# Side-chain replacements in a minibinder against RecF

The target is the DNA replication and repair protein RecF from Gammaproteobacteria: MIVEHVEVRCVRNVTEASLDLCPGLNVLVGPNGAGKTALLEALHLLIRGRSFRGRGVSFLLQHGAPALSVHLRGSDPVRGRVTLGMARERSSDTELRLNGEAVRQASVVAGLLPMQLLLPDLAELVFGSPRERRQWLDWGVFHVKHDYVDTLRDYVRSVRQRNAVLRTDDHETLQAWTGRMIELGEAVTEARQEYFDAVRPTVLECLETLAPGLAVTLEYHPGFQGDSLAEEVAESTPRDVKSGATQVGPHRADIRLGSERGRAAGVLSRGQGKALASALRIGQAKALLDEQGARSLFLIDDVWAELDDNHSVRFFGLLDRMDCQILATSTHEPGLAESFGAGRSKVFHVEQGVVSEHDRR

The starting design is a 73-residue minibinder: MSEELKKFAEEVVEDIVYPYKDIRYAIELKDGEVIVYLLDKNGKILKKIDVSDLEIDWDMYFFMNDEIEEVAR

In silico complex, binder last:
């Protein structure tokens, strides 16, 4: 899907903005605080159902405004013309519409437009908690496997039911829920492992482009030791009964990132960590493109400040070769628009929440 | 949907905090926002977590599990 037009109303300092995007690189240029990040945040809210700044929708609502709205129009190779819209009043639920019809599940919207978000804290995917890497993994599986969402939901239900039974003395019911939990946990693990094995070579290829000569390893760890979830659950059950909680399984999974000198988080520089995190994000987008022909939208906030010129050229060159659509922010008009070739980039100026387009023919 | 989200959040948080003796919780639904407060034994706020934008699914469970484990350490 290619986004052609975006309208944003009453989000932070942006009262009303209208942008006609090109299929390639779109750059929002202006001083810090002008509204550049708010425009990315509005699109992220529409597609992912929440702000990436973590404050909830009520903090996004412009002071004194009764409601906010975000609307996009685009074209999809399979669906043709697509319109997406959301509206939120301060005291009501968010209303989502796809082609004029109400949508009850945000996952329907998220599946239509694969979106990669690159923020200044991008390296937390590498240096941060296992949660970041599990979310990365599950996001990738979600886009390639039809029933994965249902399997994850059923697994979590089985864990909750097992936990409830762990707090009683009903051994027969415990055995039944433990069996169900293992079956579902194995299905989750299989789906994650299959995806990870498929995407890992692409991630490493992207990393070689972004940081030539940086040698890393990526290993999936399923959240249990050994080869059998069933065996580790059996071994942990006495502790689980004592605590009243399930302690092993896919909810403990991680991707271990290694280098020749030990764990990546302990030895990589900040810049190397950002390159690896970028490779993880770009590798997912490339895998979707290769498997489904689905182009991802990249939302990139203030990346110029975090990359030197050589890394920036490699990074945007890789995205251009993938024919990705990009909406990026910068405090300065970038010379990197030239690396996208003539007519494949646009510059928008943002000041005091007002957007104006520069005609770059 | 906000009342359903609050009810689901209560079930998830209750399940996860169960093994942590020194952690309590409260959940507030106000103006369409669902806020989880993690509390100590004396009622002091340890963490405030806005879950208003999360779906009623597995991601809330995984998210809250990580958040509560972090507070417990």
């Amino acid at each position: 899907m290619i986004v052609e037009h975006v309208e944003v109303r009453c989000v932070r300092n942006v009262t009303e903005a209208s942008l006609d995007l090109c299929p390639g690189l779109n750059v929002l240029v202006g001083p810090n605080g002008a509204g550049k990040t708010a425009l990315l945040e509005a699109l992220h809210l529409l597609i992912r159902g929440r702000s990436f700044r973590g404050r909830g929708v009520s903090f996004l609502l412009q002071h004194g405004a009764p409601a906010l709205s975000v609307h996009l129009r685009g074209s999809d190779p399979v669906r043709g013309r697509v319109t997406l819209g959301m509206a939120r009043e301060r005291s009501s639920d968010t209303e989502l519409r796809l082609n004029g019809e109400a949508v009850r599940q945000a996952s329907v919207v998220a599946g239509l437009l694969p979106m990669q978000l690159l923020l200044p804290d991008l390296a937390e995917l590498v240096f941060g908690s296992p949660r970041e890497r599990r979310q990365w993994l599950d996001w990738g599986v979600f886009h390639v496997k039809h029933d994965y969402v249902d399997t994850l939901r059923d697994y979590v239900r089985s864990v909750r039911q097992r936990n409830a039974v762990l707090r009683t003395d009903d051994h027969e019911t415990l055995q039944a829920w433990t069996g169900r939990m293992i079956e579902l946990g194995e299905a989750v693990t299989e789906a994650r492992q299959e995806y990870f094995d498929a995407v890992r070579p692409t991630v490493l290829e992207c990393l070689e482009t972004l940081a030539p000569g940086l040698a890393v390893t990526l290993e999936y760890h399923p959240g249990f030791q050994g080869d059998s979830l069933a065996e580790e659950v059996a071994e942990s059950t006495p502790r689980d009964v004592k605590s009243g909680a399930t302690q092993v399984g896919p909810h403990r999974a991680d991707i271990r990132l290694g280098s020749e000198r030990g764990r990546a988080a302990g030895v990589l520089s900040r810049g190397q960590g950002k390159a690896l995190a970028s490779a993880l994000r770009i590798g997912q987008a490339k895998a979707l493109l290769d498997e489904q022909g689905a182009r991802s939208l990249f939302l990139i906030d203030d990346v110029w400040a975090e990359l030197d010129d050589n890394h920036s050229v490699r990074f945007f060159g890789l995205l251009d070769r993938m024919d990705c659509q990009i909406l990026a922010t910068s405090t300065h008009e970038p010379g990197l628009a030239e690396s996208f070739g003539a007519g494949r980039s646009k510059v928008f100026h943002v000041e005091q929440g007002v957007v104006s387009e520069h005609d770059r023919r | 949907m906000s009342e359903e989200l609050k009810k689901f959040a209560e079930e998830v948080v209750e399940d996860i905090v169960y093994p942590y003796k020194d952690i309590r919780y409260a959940i507030e639904l106000k103006d369409g926002e669902v806020i989880v407060y993690l509390l100590d034994k004396n009622g002091k706020i340890l963490k405030k977590i806005d879950v208003s934008d999360l779906e009623i699914d597995w991601d809330m469970y995984f998210f809250m599990n990580d958040e509560i484990e972090e507070v417990a350490r």

The site on RecF combines an exposed hydrophobic patch (V149, L152, V156 and V159) with many arginines, including R131, R134, R160 and R167, and several loops. The starting binder sets W58, Y61 and F62 of its second helix against the patch, while acidic side chains on both helices pair with arginines.

All structures and binding outcomes here are computed predictions, not measurements. Each variant is compared with the current lead, initially the starting design, and every replacement is in the binder.

## D15I and F62Y

With D15I and F62Y in place, the binder is predicted to underperform the current lead by a wide margin. In the lead, D15 forms a hydrogen bond to the target's N163 and a salt bridge to R167, and isoleucine's side chain can make neither. F62 rests against the target's L152, V156 and H251, where tyrosine would add a polar hydroxyl. The variant has no reliable modelled pose, and either replacement could be responsible.

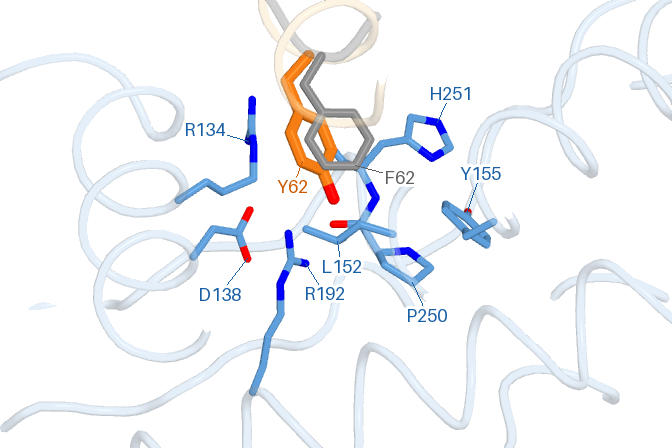
F62Y laid onto the earlier pose near the target's L152, Y155 and H251, with the old side chain gray, the new one orange and target residues blue. Here and below, any dashes link polar atoms that lie close in one sampled model; the description keeps to bonds found in a majority of the models.

## G32E

Following G32E, the complex shows impaired predicted binding. The binder's G32 lies in a loop and has no steady partner on the target, and the variant cannot be placed confidently, so contacts do not explain the loss. The loop may need a backbone conformation that glycine adopts more easily than glutamate.

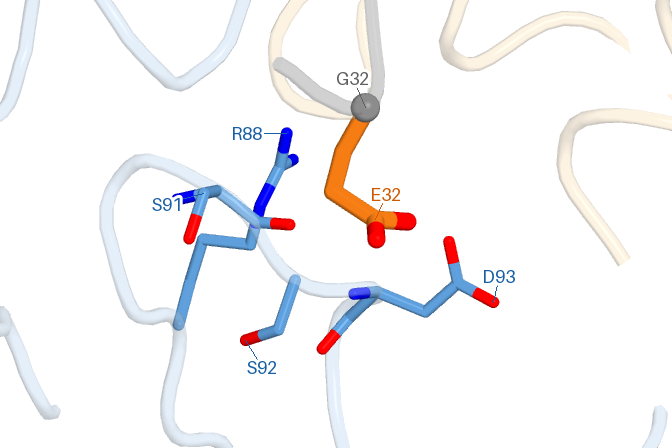
G32E laid onto the earlier pose, beside the target's R88, S91, S92 and D93.

## D66G

One would expect the D66G variant to bind more weakly than the current lead. D66, on the second helix, lies against the target's R131 and forms a salt bridge with R134. Glycine removes the charge and tends to destabilize helices. Both effects may contribute, though no dependable pose is available to check.

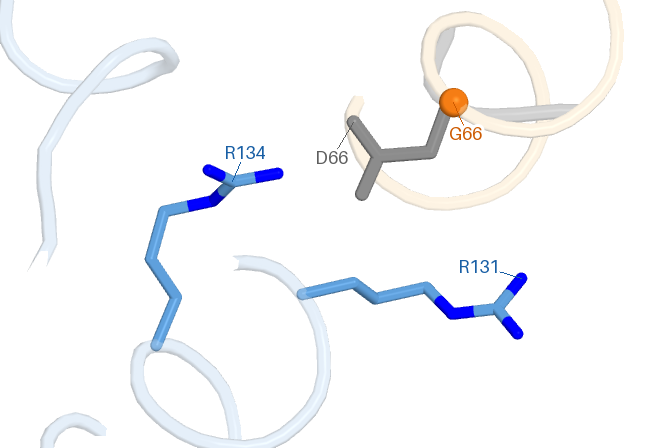
D66G laid onto the earlier pose, with the target's R131 and R134.

## D31E and F62Y

Carrying D31E and F62Y, the binder falls short of the current lead in the prediction. The loop residue D31 only grazes the target's R90, and glutamate keeps its charge while extending its reach. Tyrosine again brings a hydroxyl to a largely nonpolar contact. That seems the likelier cost, but the pose is uncertain and the effects cannot be separated.

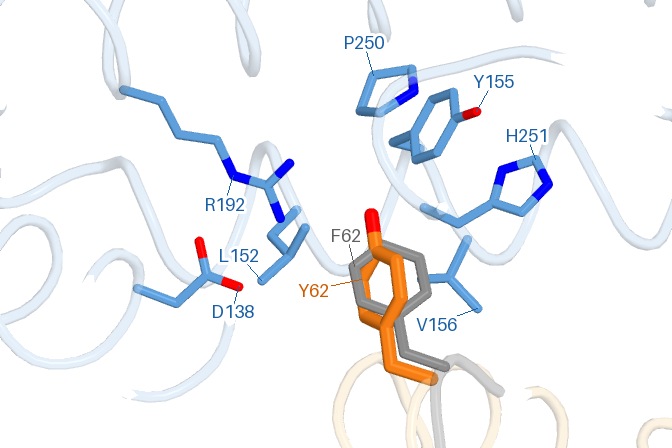
F62Y near the target's L152, Y155, V156 and H251.

## D53P and F62N

After D53P and F62N, modelled binding is impaired. Proline constrains the binder loop in which D53 touches the target's R50. Asparagine is small and polar, and probably cannot cover the target's L152 and V156 as the phenyl ring does. No convincing pose emerges to distinguish these explanations.

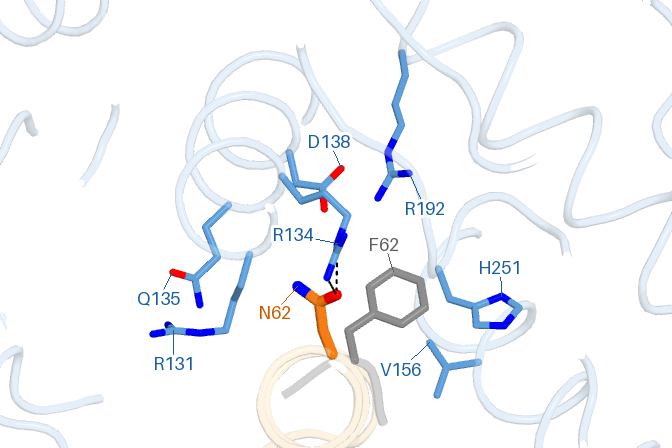
F62N among the target's R134, D138, V156 and H251.

## E11D and F62Y

The variant with E11D and F62Y is expected to bind less tightly than the current lead. E11, on the first helix, forms a salt bridge with the target's R160, which the shorter aspartate may struggle to reach. The pose is again unresolved. Every variant containing F62Y fares worse, which casts suspicion on the hydroxyl, although the replacement is never tested alone.

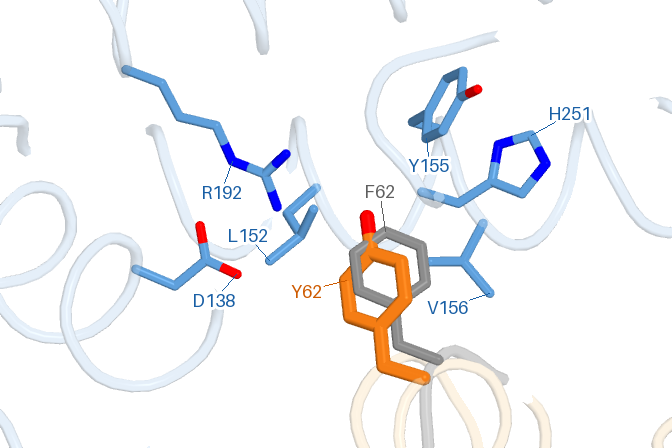
F62Y with the target's D138, L152, V156 and H251.

## Y18R and D31E

With Y18R and D31E, the binder is predicted to trail the current lead. The ring of Y18, on the first helix, lies against the target's R167 and G244. An arginine here would put positive charge beside R167, so repulsion is plausible. However, the variant lacks a trustworthy pose, and D31E may share the cost.

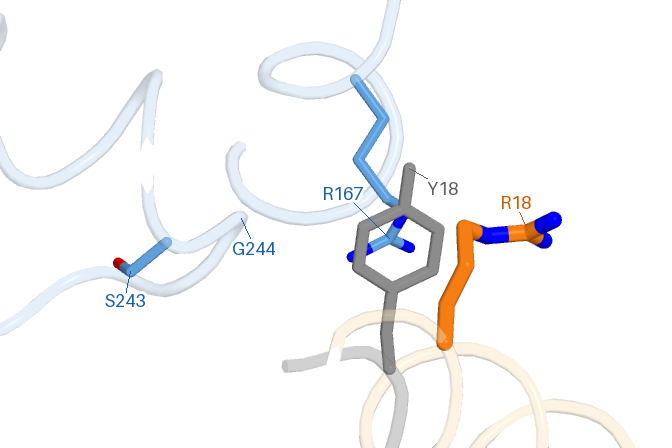
Y18R beside the target's R167, S243 and G244.

## Y61K

Following Y61K, computed binding is severely impaired. The binder's Y61 covers the target's V156, V159 and R160 and hydrogen-bonds to N163. Lysine gives up the broad ring and the hydroxyl and brings a positive charge toward R160. Although the new contacts cannot be determined, this single replacement marks position 61 as important.

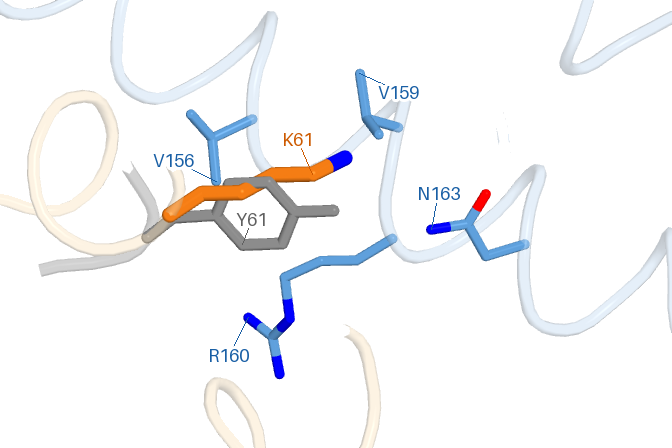
Y61K laid onto the earlier pose, facing the target's V156, V159, R160 and N163.

## Y18W and D31S

One would expect Y18W with D31S to bind more weakly than the current lead. Tryptophan remains aromatic but may be too bulky for the space by the target's R167 and G244. Serine removes a negative charge near the target's R90. With the placement in doubt, neither can be singled out.

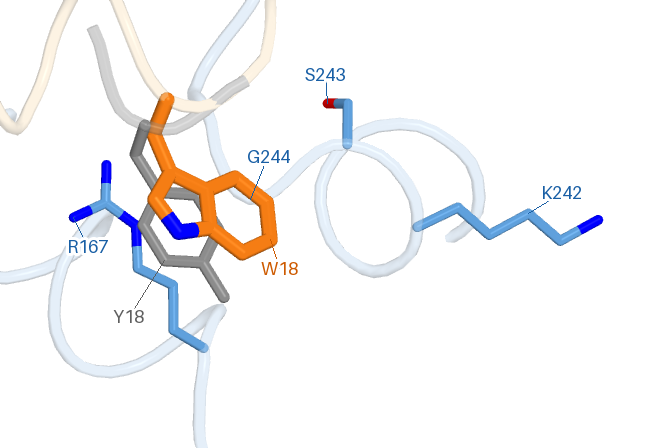
Y18W beside the target's R167, K242, S243 and G244.

## D50S and Y61R

With D50S and Y61R in place, the binder is predicted to fall far behind the current lead. D50, on the third strand, makes only slight contact with the target's R55 and G56. Arginine at binder position 61, like lysine, exchanges an aromatic ring for a cation near the target's R160. The resemblance to Y61K suggests that Y61R is the main cost, though no firm pose supports this. The starting design remains the lead.

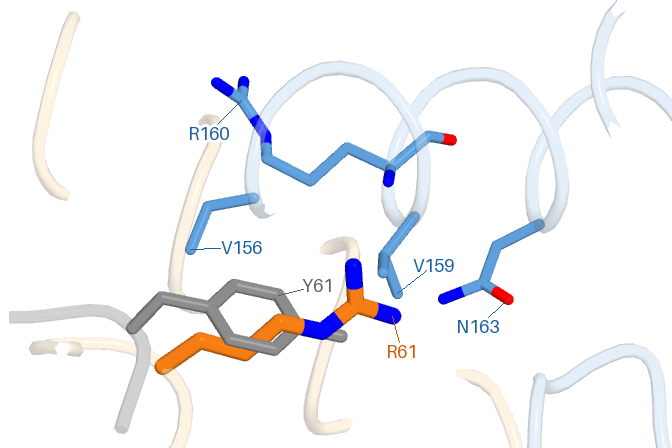
Y61R laid onto the earlier pose, facing the target's V156, V159, R160 and N163.

## E33D and I56E

Following E33D and I56E, the complex shows greatly improved predicted binding. On the binder's second strand, D33 keeps the hydrogen bond that E33 makes to the target's S58. The loop residue I56 has no steady partner, whereas E56 forms a salt bridge with the target's R153. Elsewhere, the binder's M1 meets the target's D93, and its D59 pairs with the target's R131.

Engaging another arginine is an attractive explanation, but the shorter side chain at position 33 may help too. Both replacements enter the current lead.

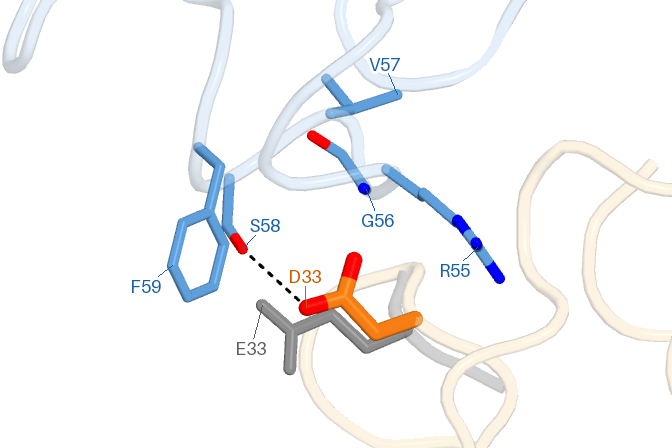
E33D with the old binder laid onto the new pose, beside the target's G56, V57 and S58.

## D53G and E70D

The variant with D53G and E70D is expected to bind more tightly than the current lead. D53 lies against the target's R50 and R55, while G53 merely brushes G49 and R50. Binder position 70 has no steady contact before or after. The binder's M1 and S2 gain hydrogen bonds to the target's D93, and its D59 loses the bridge to R131.

The contacts at the replaced positions do not explain the gain, though glycine may let the loop settle more comfortably. Both replacements are carried forward.

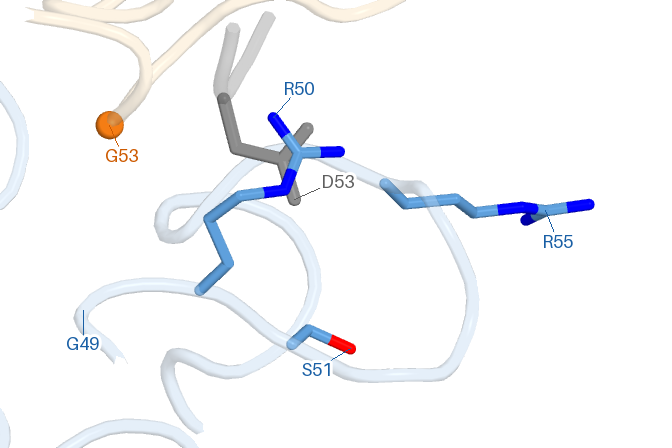
D53G near the target's G49, R50, S51 and R55.

## L5K and D50S

With L5K and D50S, the binder is predicted to outperform the current lead. On the first helix, K5 lightly touches the target's acidic D93, where L5 has no steady contact. The binder's D50, which by now rests on the target's R55 and hydrogen-bonds to the G56 backbone, becomes a serine with only marginal contact.

Nearby, the binder's S52 gains hydrogen bonds to the target backbone at G49 and R55, and its L54 meets G49. Contacts are lost between the binder's M1, G32 and Y61 and the target's D93, R88 and H251, respectively. The smaller serine may allow the neighboring backbone a better fit, but L5K could also contribute. Both are kept.

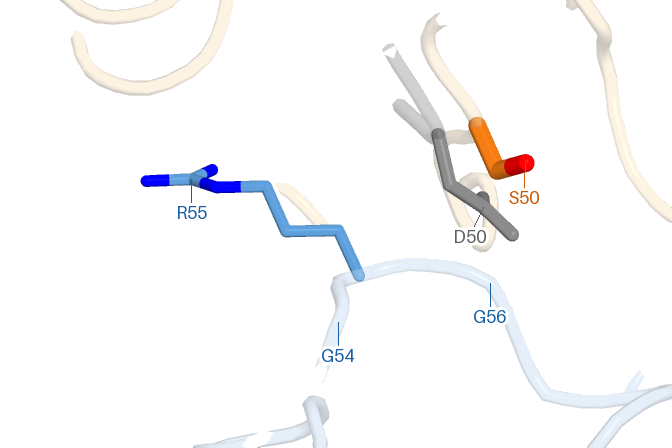
D50S beside the target's G54, R55 and G56.

## L54E

Following L54E, modelled binding improves. The loop residue L54 touches the target's G49 and T94 and shares a backbone hydrogen bond with A106. E54 instead lies against the target's D93 and T94, hydrogen-bonding to both the side chain and backbone of T94. These bonds appear to outweigh the nearby negative charge of D93.

The binder's D31 and G32 also engage the target's R90 and R88, while its K5 comes close to the like-charged R88. The binder's S2, E11 and S52 lose polar contacts with the target's D93, R160 and G49, respectively. This variant becomes the lead.

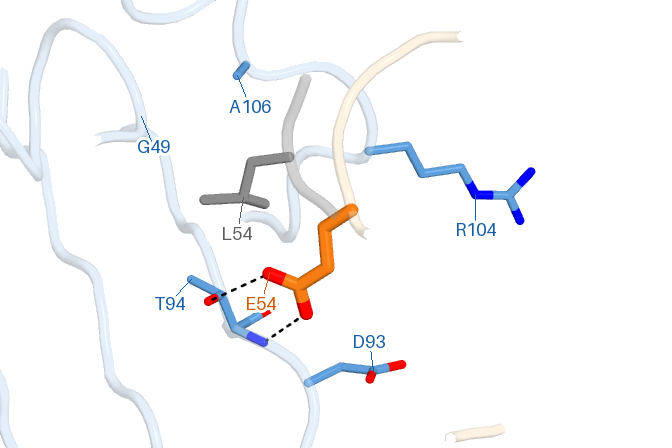
L54E among the target's G49, D93, T94 and A106.

## The final design

The best design carries L5K, E33D, D50S, D53G, L54E, I56E and E70D: MSEEKKKFAEEVVEDIVYPYKDIRYAIELKDGDVIVYLLDKNGKILKKISVSGEEEDWDMYFFMNDEIEDVAR

Its interface is modelled with confidence, and its predicted binding is far better than that of the starting design.

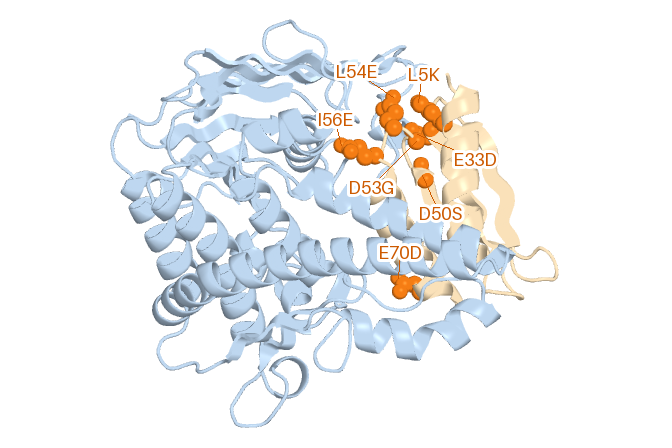
The whole final complex, with the target pale blue, the binder pale orange and side chains that differ from the start as orange spheres.

## What RecF asks of a binder

The predictions favor an aromatic core of binder residues W58, Y61 and F62 over the target's hydrophobic patch, with Y18 against the target's R167 and G244. The evidence is clearest for Y61. W58 is never varied, and F62 and Y18 change only alongside other residues.

Around this core, they favor acidic side chains facing arginines. In the final model, the binder's D15 pairs with the target's R167, E56 with R153, and D66 with R131 and R134. Among the loops, the binder's D33 bonds to the target's S58 and R88, and E54 to T94, while K5 on the first helix pairs with D93. Small residues at binder positions 50 and 53 accompany gains, without separate proof of their value.

The predictions argue against a cation at binder position 61, glutamate in place of G32 and glycine in place of D66. More tentatively, they disfavor added polarity at position 62, a hydrophobic residue at 15, and positive charge or extra bulk at 18.